Biochemist: The target is a DUF2188 domain-containing protein from Thermococci: MFMAEFKLRFGDRKWYVRRIIEAESLEEAEEKARRYAELMNKGEVTWELSYVIESKRPLIVGDDELKKLA

The starting binder is an antibody Fv: VH: QVQLVQSGAEVKKPGASVKVSCKAFGYTFTKNIIHWVRQAPGQGLEWVGWIVPGSGKTNYAQKFQGRVTMTRDTSISTAYMELSRLRSDDTAVYYCAREEVWLMAFDIWGQGTMVTVSS VL: DIQMTQSPSSVSASVGDRVTIACRASESISKGLNWYQQRPGKAPQLLIYAASTLHSGVPSRFSGSGSGTDFTLTINSLQPEDFATYYCQQKFLLTYTFGGGTKLEIK

This is the structural model for those sequences.
């Protein structure tokens, strides 16, 4: 399991979001994240992929708070 | 036991470069981010940058752009920070720290490496 | 860039006292604020993350509060080992910024 972090921008506002990516490798996860950013950049908010990392997630809390890729 | 162990103290002349190592123990090196933070004598903490060990992707504080290079060797679970064109005001203790990505906080710190830059 | 203002820069207190340390961000950072303790000659240690969540093994006399721009660290019933320097830290996008520190000294 992988996590991607994205830098978002709308006008002068900047923030970040994180997405869970199901993939068999880091290379596949990075490709999925890059393509996701490309798709989302067609909207009003600018999306820039920051990084992808294999996730060491807590079993109890953190995973429920993350948004999955739609 | 999760820990980060850094290389020993360095004494350098102005204009030289220094490379500090940070070896990770007790966790999967590629599952967390490594940060570098420095502290000049009697001063506060200053963030230098991060590296994602899995991909090798880096991000540096603007102040260090062009002078710092962060690398890693995943086969020996070791991160490196190289600072070039040293000045006397680069004299500091340099820490590596692990960011636990779910906490978004630095939960494990290395012991620090003193880098002294003097003519 | 977000500036972090930490106050006071130093505070003198006695064992058993209640001490409050403040950190202010120049822009809203929601709950994205961490607190670290650094004892003399030692590396920093994580105390609190996400403004108010105690890190594993941190004594319950430490607490954090705040959201947005104004944050506090409170130490109830100060102990001898709590004399140290305290730093707030925030994440803004891809970067991290530390406050200037608050040195807690024995009176």
């Amino acid at each position: 399991m992988f996590m991607a972090e994205f830098k978002l921008r709308f006008g002068d506002r900047k923030w970040y979001v994180r997405r869970i990516i199901e993939a068999e490798s880091l290379e596949e996860a990075e490709e999925k994240a890059r393509r996701y950013a490309e798709l989302m950049n067609k909207g009003e908010v600018t999306w820039e992929l920051s990084y992808v990392i294999e996730s060491k997630r807590p079993l109890i809390v953190g995973d429920d708070e993350l948004k999955k890729l739609a | 036991q999760v820990q980060l162990v850094q290389s020993g103290a360095e004494v350098k002349k102005p204009g030289a470069s220094v490379k500090v190592s940070c070896k990770a123990f007790g966790y999967t090196f590629t599952k967390n981010i490594i940060h570098w933070v420095r502290q000049a004598p009697g001063q506060g903490l200053e963030w230098v940058g991060w590296i994602v060990p899995g991909s090798g992707k880096t991000n540096y504080a603007q102040k260090f752009q062009g002078r710092v290079t962060m690398t890693r060797d995943t086969s020996i679970s070791t991160a490196y920070m190289e600072l070039s064109r040293l000045r006397s005001d680069d004299t500091a203790v340099y820490y590596c720290a692990r960011e636990e990505v779910w906490l978004m906080a630095f939960d494990i710190w290395g012991q620090g490496t003193m880098v002294t830059v003097s003519s | 860039d977000i500036q972090m203002t930490q106050s006071p820069s130093s505070v003198s207190a006695s064992v058993g006292d209640r001490v409050t340390i403040a950190c202010r961000a120049s822009e809203s950072i929601s709950k994205g604020l961490n607190w670290y303790q650094q004892r003399p000659g030692k590396a920093p240690q994580l105390l609190i993350y996400a403004a108010s969540t105690l890190h594993s093994g941190v004594p319950s006399r430490f607490s954090g509060s705040g959201s947005g721009t104004d944050f506090t660290l409170t130490i109830n019933s100060l102990q001898p080992e709590d004399f140290a320097t305290y730093y707030c830290q925030q994440k803004f996008l891809l970067t991290y910024t530390f406050g200037g520190g608050t040195k807690l000294e024995i009176k």

How does it sit, numbering its heavy chain (HC) and light chain (LC) sequentially?

Structural biologist: The structures and binding effects, however plausible, are predictions rather than measurements. HC I33, W50 and V52 gather around target Y51, while HC W102 lies against target M3, L66 and the S55–P58 loop. HC M104 meets target Y16 and R18. LC K91 forms a salt bridge with target E5, and LC L93 touches target K7, K14 and W15.

Biochemist: What does LC L93W do?

Structural biologist: Predicted affinity rises, making this candidate the baseline. In CDR-L3, tryptophan keeps leucine's contacts, reaches target R9 and hydrogen-bonds to the target W15 backbone. Its broad ring and NH donor probably both help.

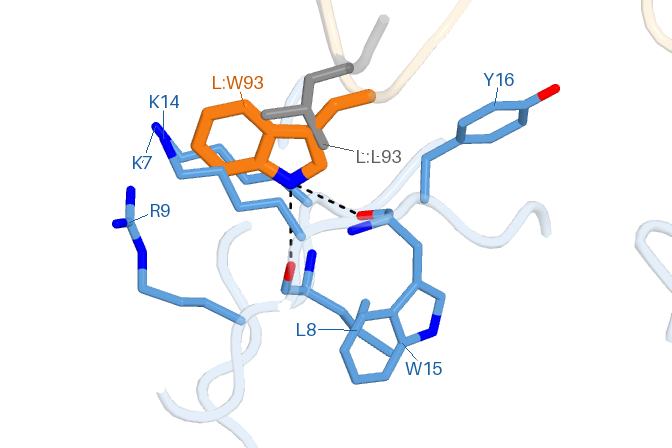
LC L93W near target K7, R9, K14 and W15, with the old side chain gray, the new one orange and target residues blue. Here and below, any dashes link polar atoms that lie close in one sampled model; only those that persist from model to model count as bonds in the text.

Biochemist: And HC M104L/LC K91A?

Structural biologist: That candidate is predicted to bind far more weakly, and its placement is uncertain. Alanine cannot form the salt bridge to target E5, and branched leucine may fit target Y16 and R18 less well than flexible methionine. Their effects cannot be separated.

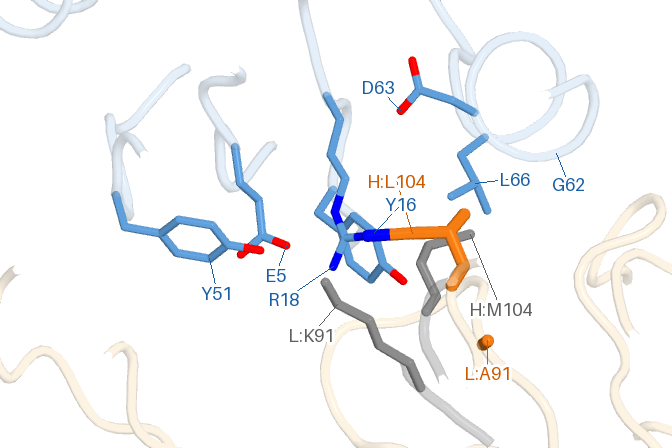
HC M104L/LC K91A with target E5, Y16 and R18.

Biochemist: What about HC I33L?

Structural biologist: It is predicted to bind more tightly and joins the baseline. Both CDR-H1 side chains rest against target Y51, so the contacts don't explain the gain.

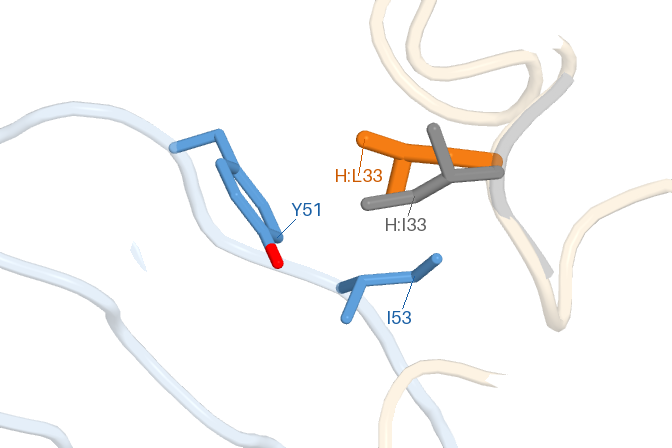
HC I33L beside target Y51 and I53.

Biochemist: How does HC L33P/HC L103V/LC W93P fare?

Structural biologist: Predicted affinity falls sharply, with no reliable pose. The prolines replace residues touching target Y51 and the patch around target W15, and may distort their loops. HC L103 has no consistent target contact, though its substitution could also matter.

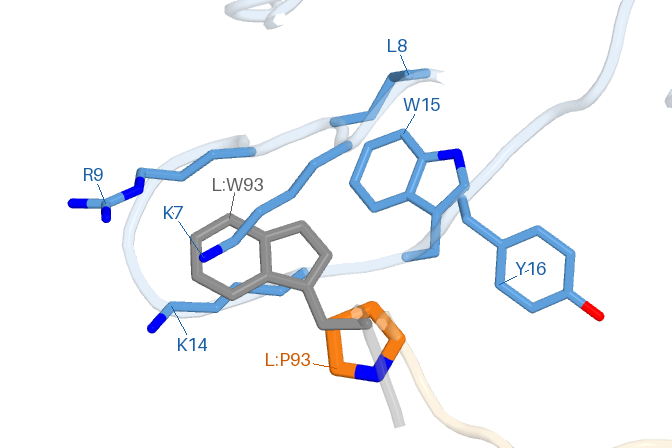
LC W93P near target K7, K14 and W15.

Biochemist: What happens with HC W102F?

Structural biologist: It is predicted to bind much worse. This CDR-H3 tryptophan spans target M3, I20, L66 and the S55–P58 loop, hydrogen-bonding to S55 and the K56 backbone. Phenylalanine is smaller and its ring has no donor, a plausible cause, although the new pose is unresolved.

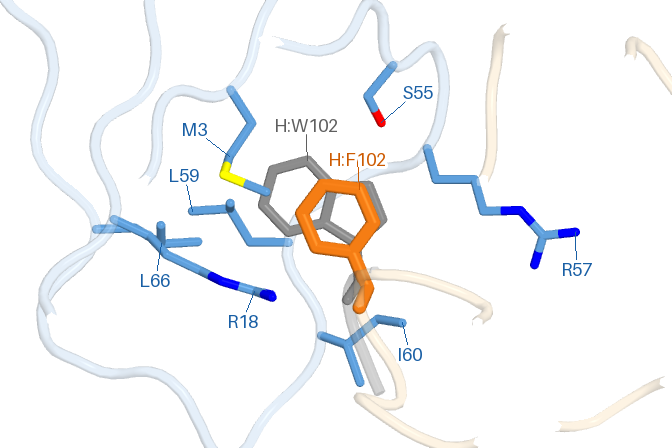
HC W102F with target M3, S55, R57 and L66.

Biochemist: And HC M104Y?

Structural biologist: This substitution is expected to reduce affinity. Tyrosine hydrogen-bonds to target R18 but gives up methionine's contact with target Y16, and HC E99 loses its salt bridge to R18. The rigid ring may unsettle this part of CDR-H3 more than its new bond repays.

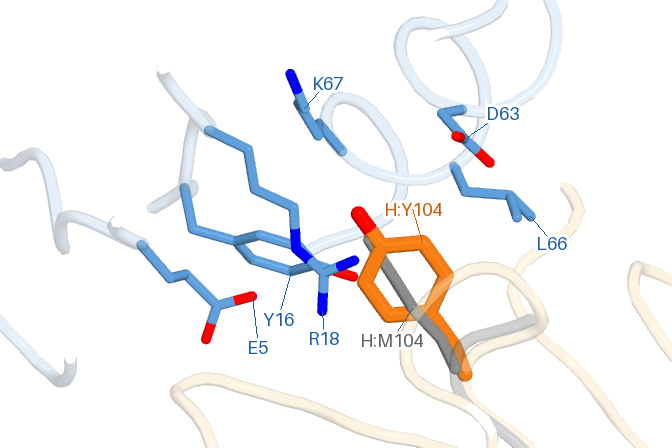
HC M104Y beside target Y16 and R18.

Biochemist: What about LC W93S?

Structural biologist: Predicted affinity falls. Serine only grazes target E5, K7 and S50, losing tryptophan's contacts with K14 and W15, including the backbone hydrogen bond. LC K91 also leaves target Y16. Serine seems too small to cover this patch.

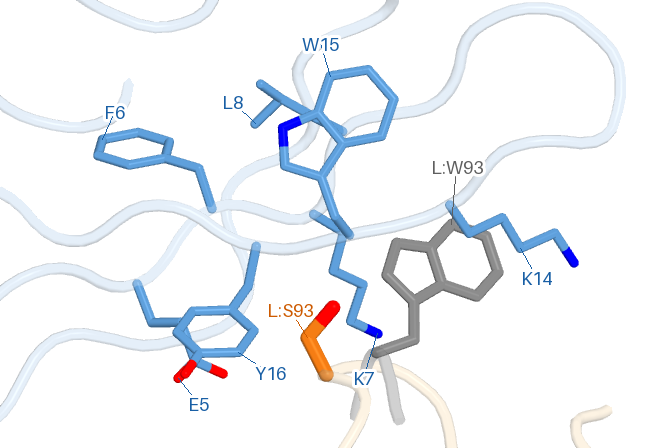
LC W93S with target E5, K7, K14 and W15.

Biochemist: How about HC W102Q/LC W93Y/LC L94N?

Structural biologist: The combination is predicted to bind better and becomes the baseline. Yet HC Q102 retains only target P58. LC Y93 touches target K7, L8, K14 and W15 without the backbone hydrogen bond, and LC N94 merely brushes target E5, K7 and S50, where leucine lies against K7. These contacts don't account for the gain, and no single substitution can claim it here.

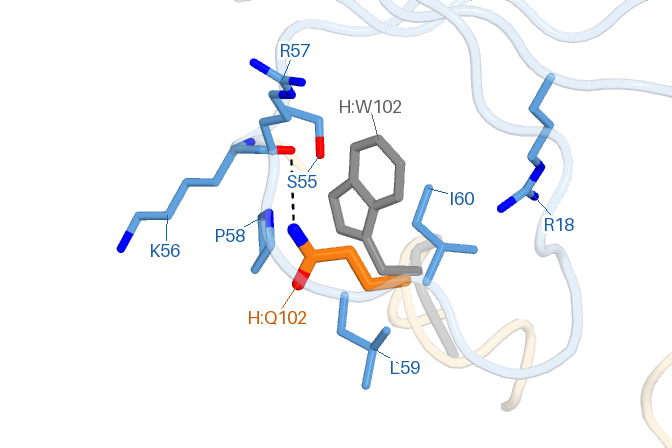
HC W102Q beside target S55, K56, R57 and P58.

Biochemist: What does LC Y49V/LC Y93F do?

Structural biologist: It is predicted to destabilize the complex greatly. Framework position LC 49 loses its contact with target V61, and HC Q102 parts from target P58. LC F93 keeps tyrosine's partners but lacks its hydroxyl. Valine's shorter reach may matter, though either substitution could contribute.

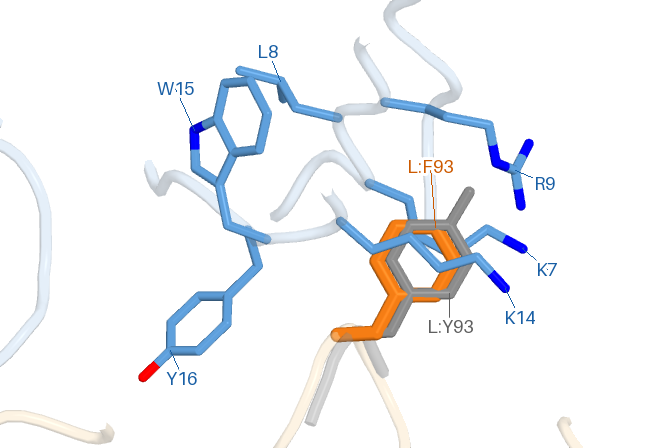
LC Y93F with target K7, L8, K14 and W15.

Biochemist: And LC Y93P?

Structural biologist: Predicted affinity falls steeply. Proline retains target K14 and W15 but loses K7 and L8, and a new contact between LC F92 and target W15 doesn't compensate. The likely problems are proline's short reach and constrained backbone.

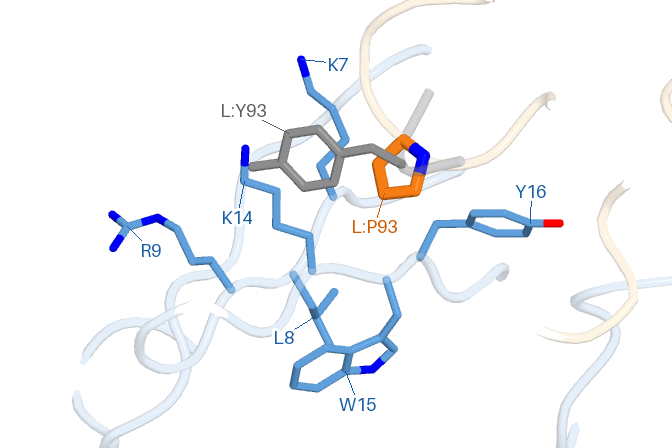
LC Y93P near target K7, L8, K14 and W15.

Biochemist: What comes of HC Q102E/LC Y93F?

Structural biologist: This candidate is predicted to bind more weakly. HC E102 trades target P58 for R57 and L59, with no salt bridge to the arginine, while LC F93 loses target L8. Both candidates carrying LC Y93F lose ground, but neither isolates it.

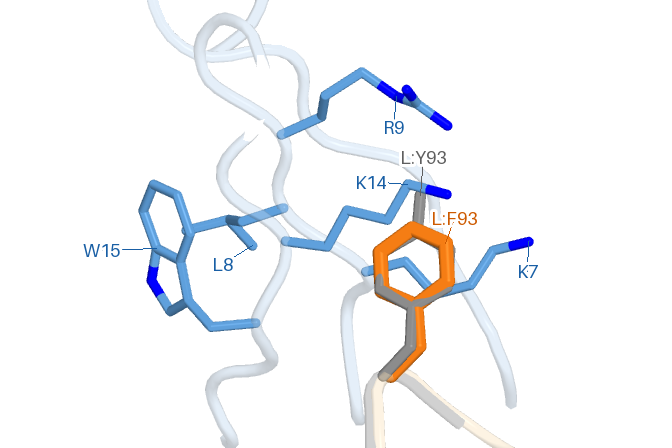
LC Y93F beside target K7, L8, R9, K14 and W15.

Biochemist: And HC L33I/LC Y93L/LC N94L?

Structural biologist: It is predicted to bind far worse and cannot be placed with confidence. These substitutions restore the starting residues facing target Y51, W15 and S50 while keeping HC Q102. Glutamine there may be tolerable only with favorable residues elsewhere.

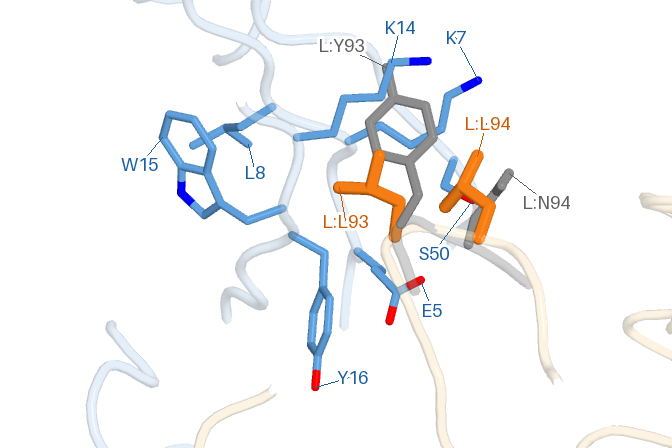
LC Y93L/LC N94L, laid onto the baseline's pose, near target K7, W15 and S50.

Biochemist: What about HC Q102W/LC Y93W?

Structural biologist: The pair is expected to enhance affinity, and the baseline takes both. Where glutamine touches only target P58, HC W102 regains its broad contacts and its hydrogen bonds to target S55 and K56. LC W93 bonds to the backbones of target L8 and W15, which tyrosine doesn't. Both rings plausibly contribute.

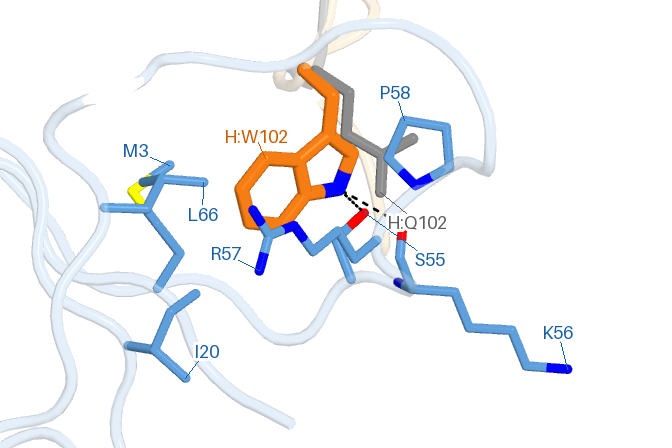
HC Q102W with target M3, I20, S55, K56, P58 and L66.

Biochemist: How does HC L33F/HC K57V fare?

Structural biologist: Predicted affinity falls a long way, leaving no trustworthy pose. Phenylalanine may crowd target Y51, and valine's side chain cannot replace the CDR-H2 lysine's hydrogen bond to the target S50 backbone. Either could be responsible.

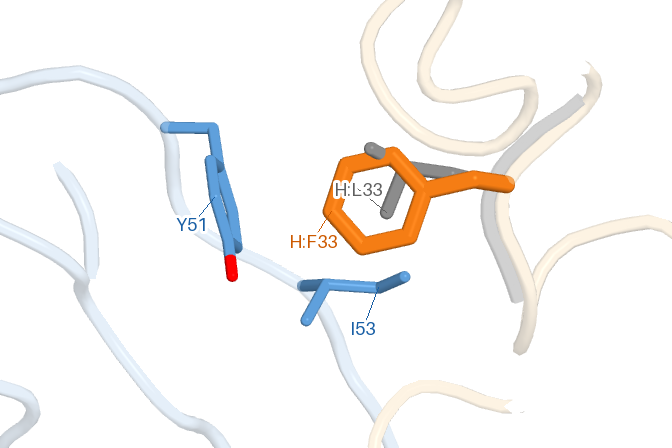
HC L33F beside target Y51 and I53.

Biochemist: And HC W102M?

Structural biologist: It is predicted to destabilize the complex. Methionine touches just target R57 and L59, without tryptophan's hydrogen bonds. Bonds from HC K31 to target S55 and from LC N94 to target S50 also disappear. Hydrophobicity alone seems insufficient here.

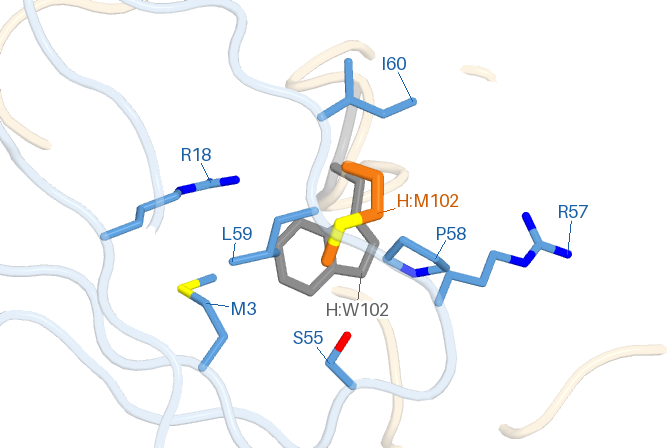
HC W102M near target S55, R57 and L59.

Biochemist: What does HC V101T do?

Structural biologist: Predicted affinity is essentially unchanged, so the baseline keeps valine. Both residues hydrogen-bond to target R18 through their backbone, which may explain the tolerance. Contacts lapse between HC K31 and target S55, HC W102 and target R57, and LC N94 and target S50, without evident cost.

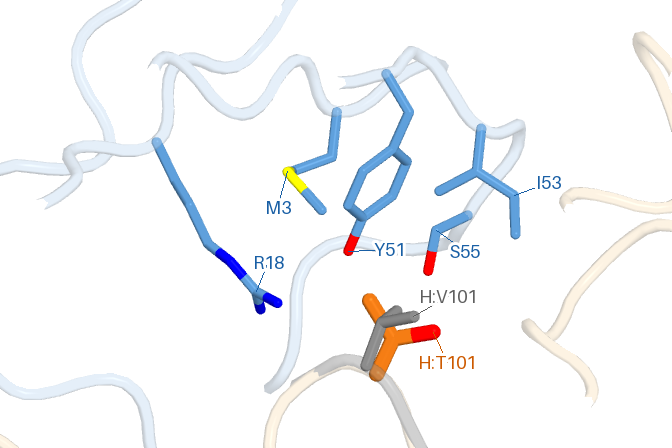
HC V101T with target M3, R18 and S55.

Biochemist: Which candidate is best overall?

Structural biologist: The one carrying HC I33L/LC L93W/LC L94N relative to the start. It is predicted to bind far more tightly than the starting design, with a confidently modelled interface. Its sequence is: VH: QVQLVQSGAEVKKPGASVKVSCKAFGYTFTKNLIHWVRQAPGQGLEWVGWIVPGSGKTNYAQKFQGRVTMTRDTSISTAYMELSRLRSDDTAVYYCAREEVWLMAFDIWGQGTMVTVSS VL: DIQMTQSPSSVSASVGDRVTIACRASESISKGLNWYQQRPGKAPQLLIYAASTLHSGVPSRFSGSGSGTDFTLTINSLQPEDFATYYCQQKFWNTYTFGGGTKLEIK

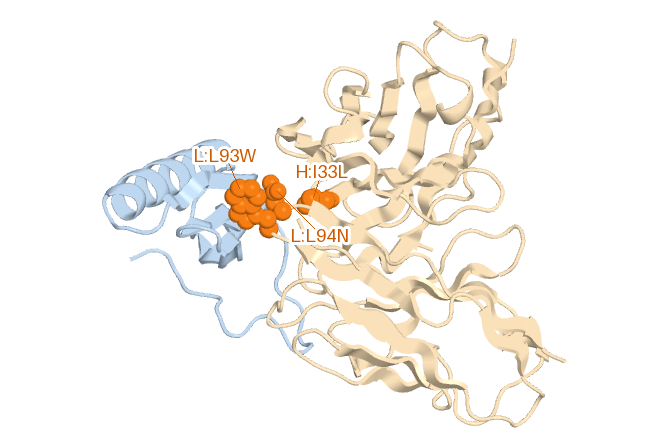
The final complex, with the target pale blue, the binder pale orange and side chains that differ from the start as orange spheres.

Biochemist: So what does this target want from a binder?

Structural biologist: The predictions favor tryptophans at HC 102, against the target S55–P58 loop, and LC 93, against target K7, K14 and W15, each combining broad packing with hydrogen bonds. They prefer leucine at HC 33, beside target Y51. They also favor asparagine at LC 94, near target S50, the only difference from the earlier baseline carrying HC I33L/LC L93W.

They support keeping flexible HC M104 against target Y16 and R18. Less certainly, since the evidence comes from paired substitutions, they support positive LC K91 opposite target E5, the donor HC K57 and aromatic LC Y49. HC 101 accepts valine or threonine. The substitutions they most clearly disfavor are serine or proline at LC 93, phenylalanine or methionine at HC 102, and tyrosine at HC 104.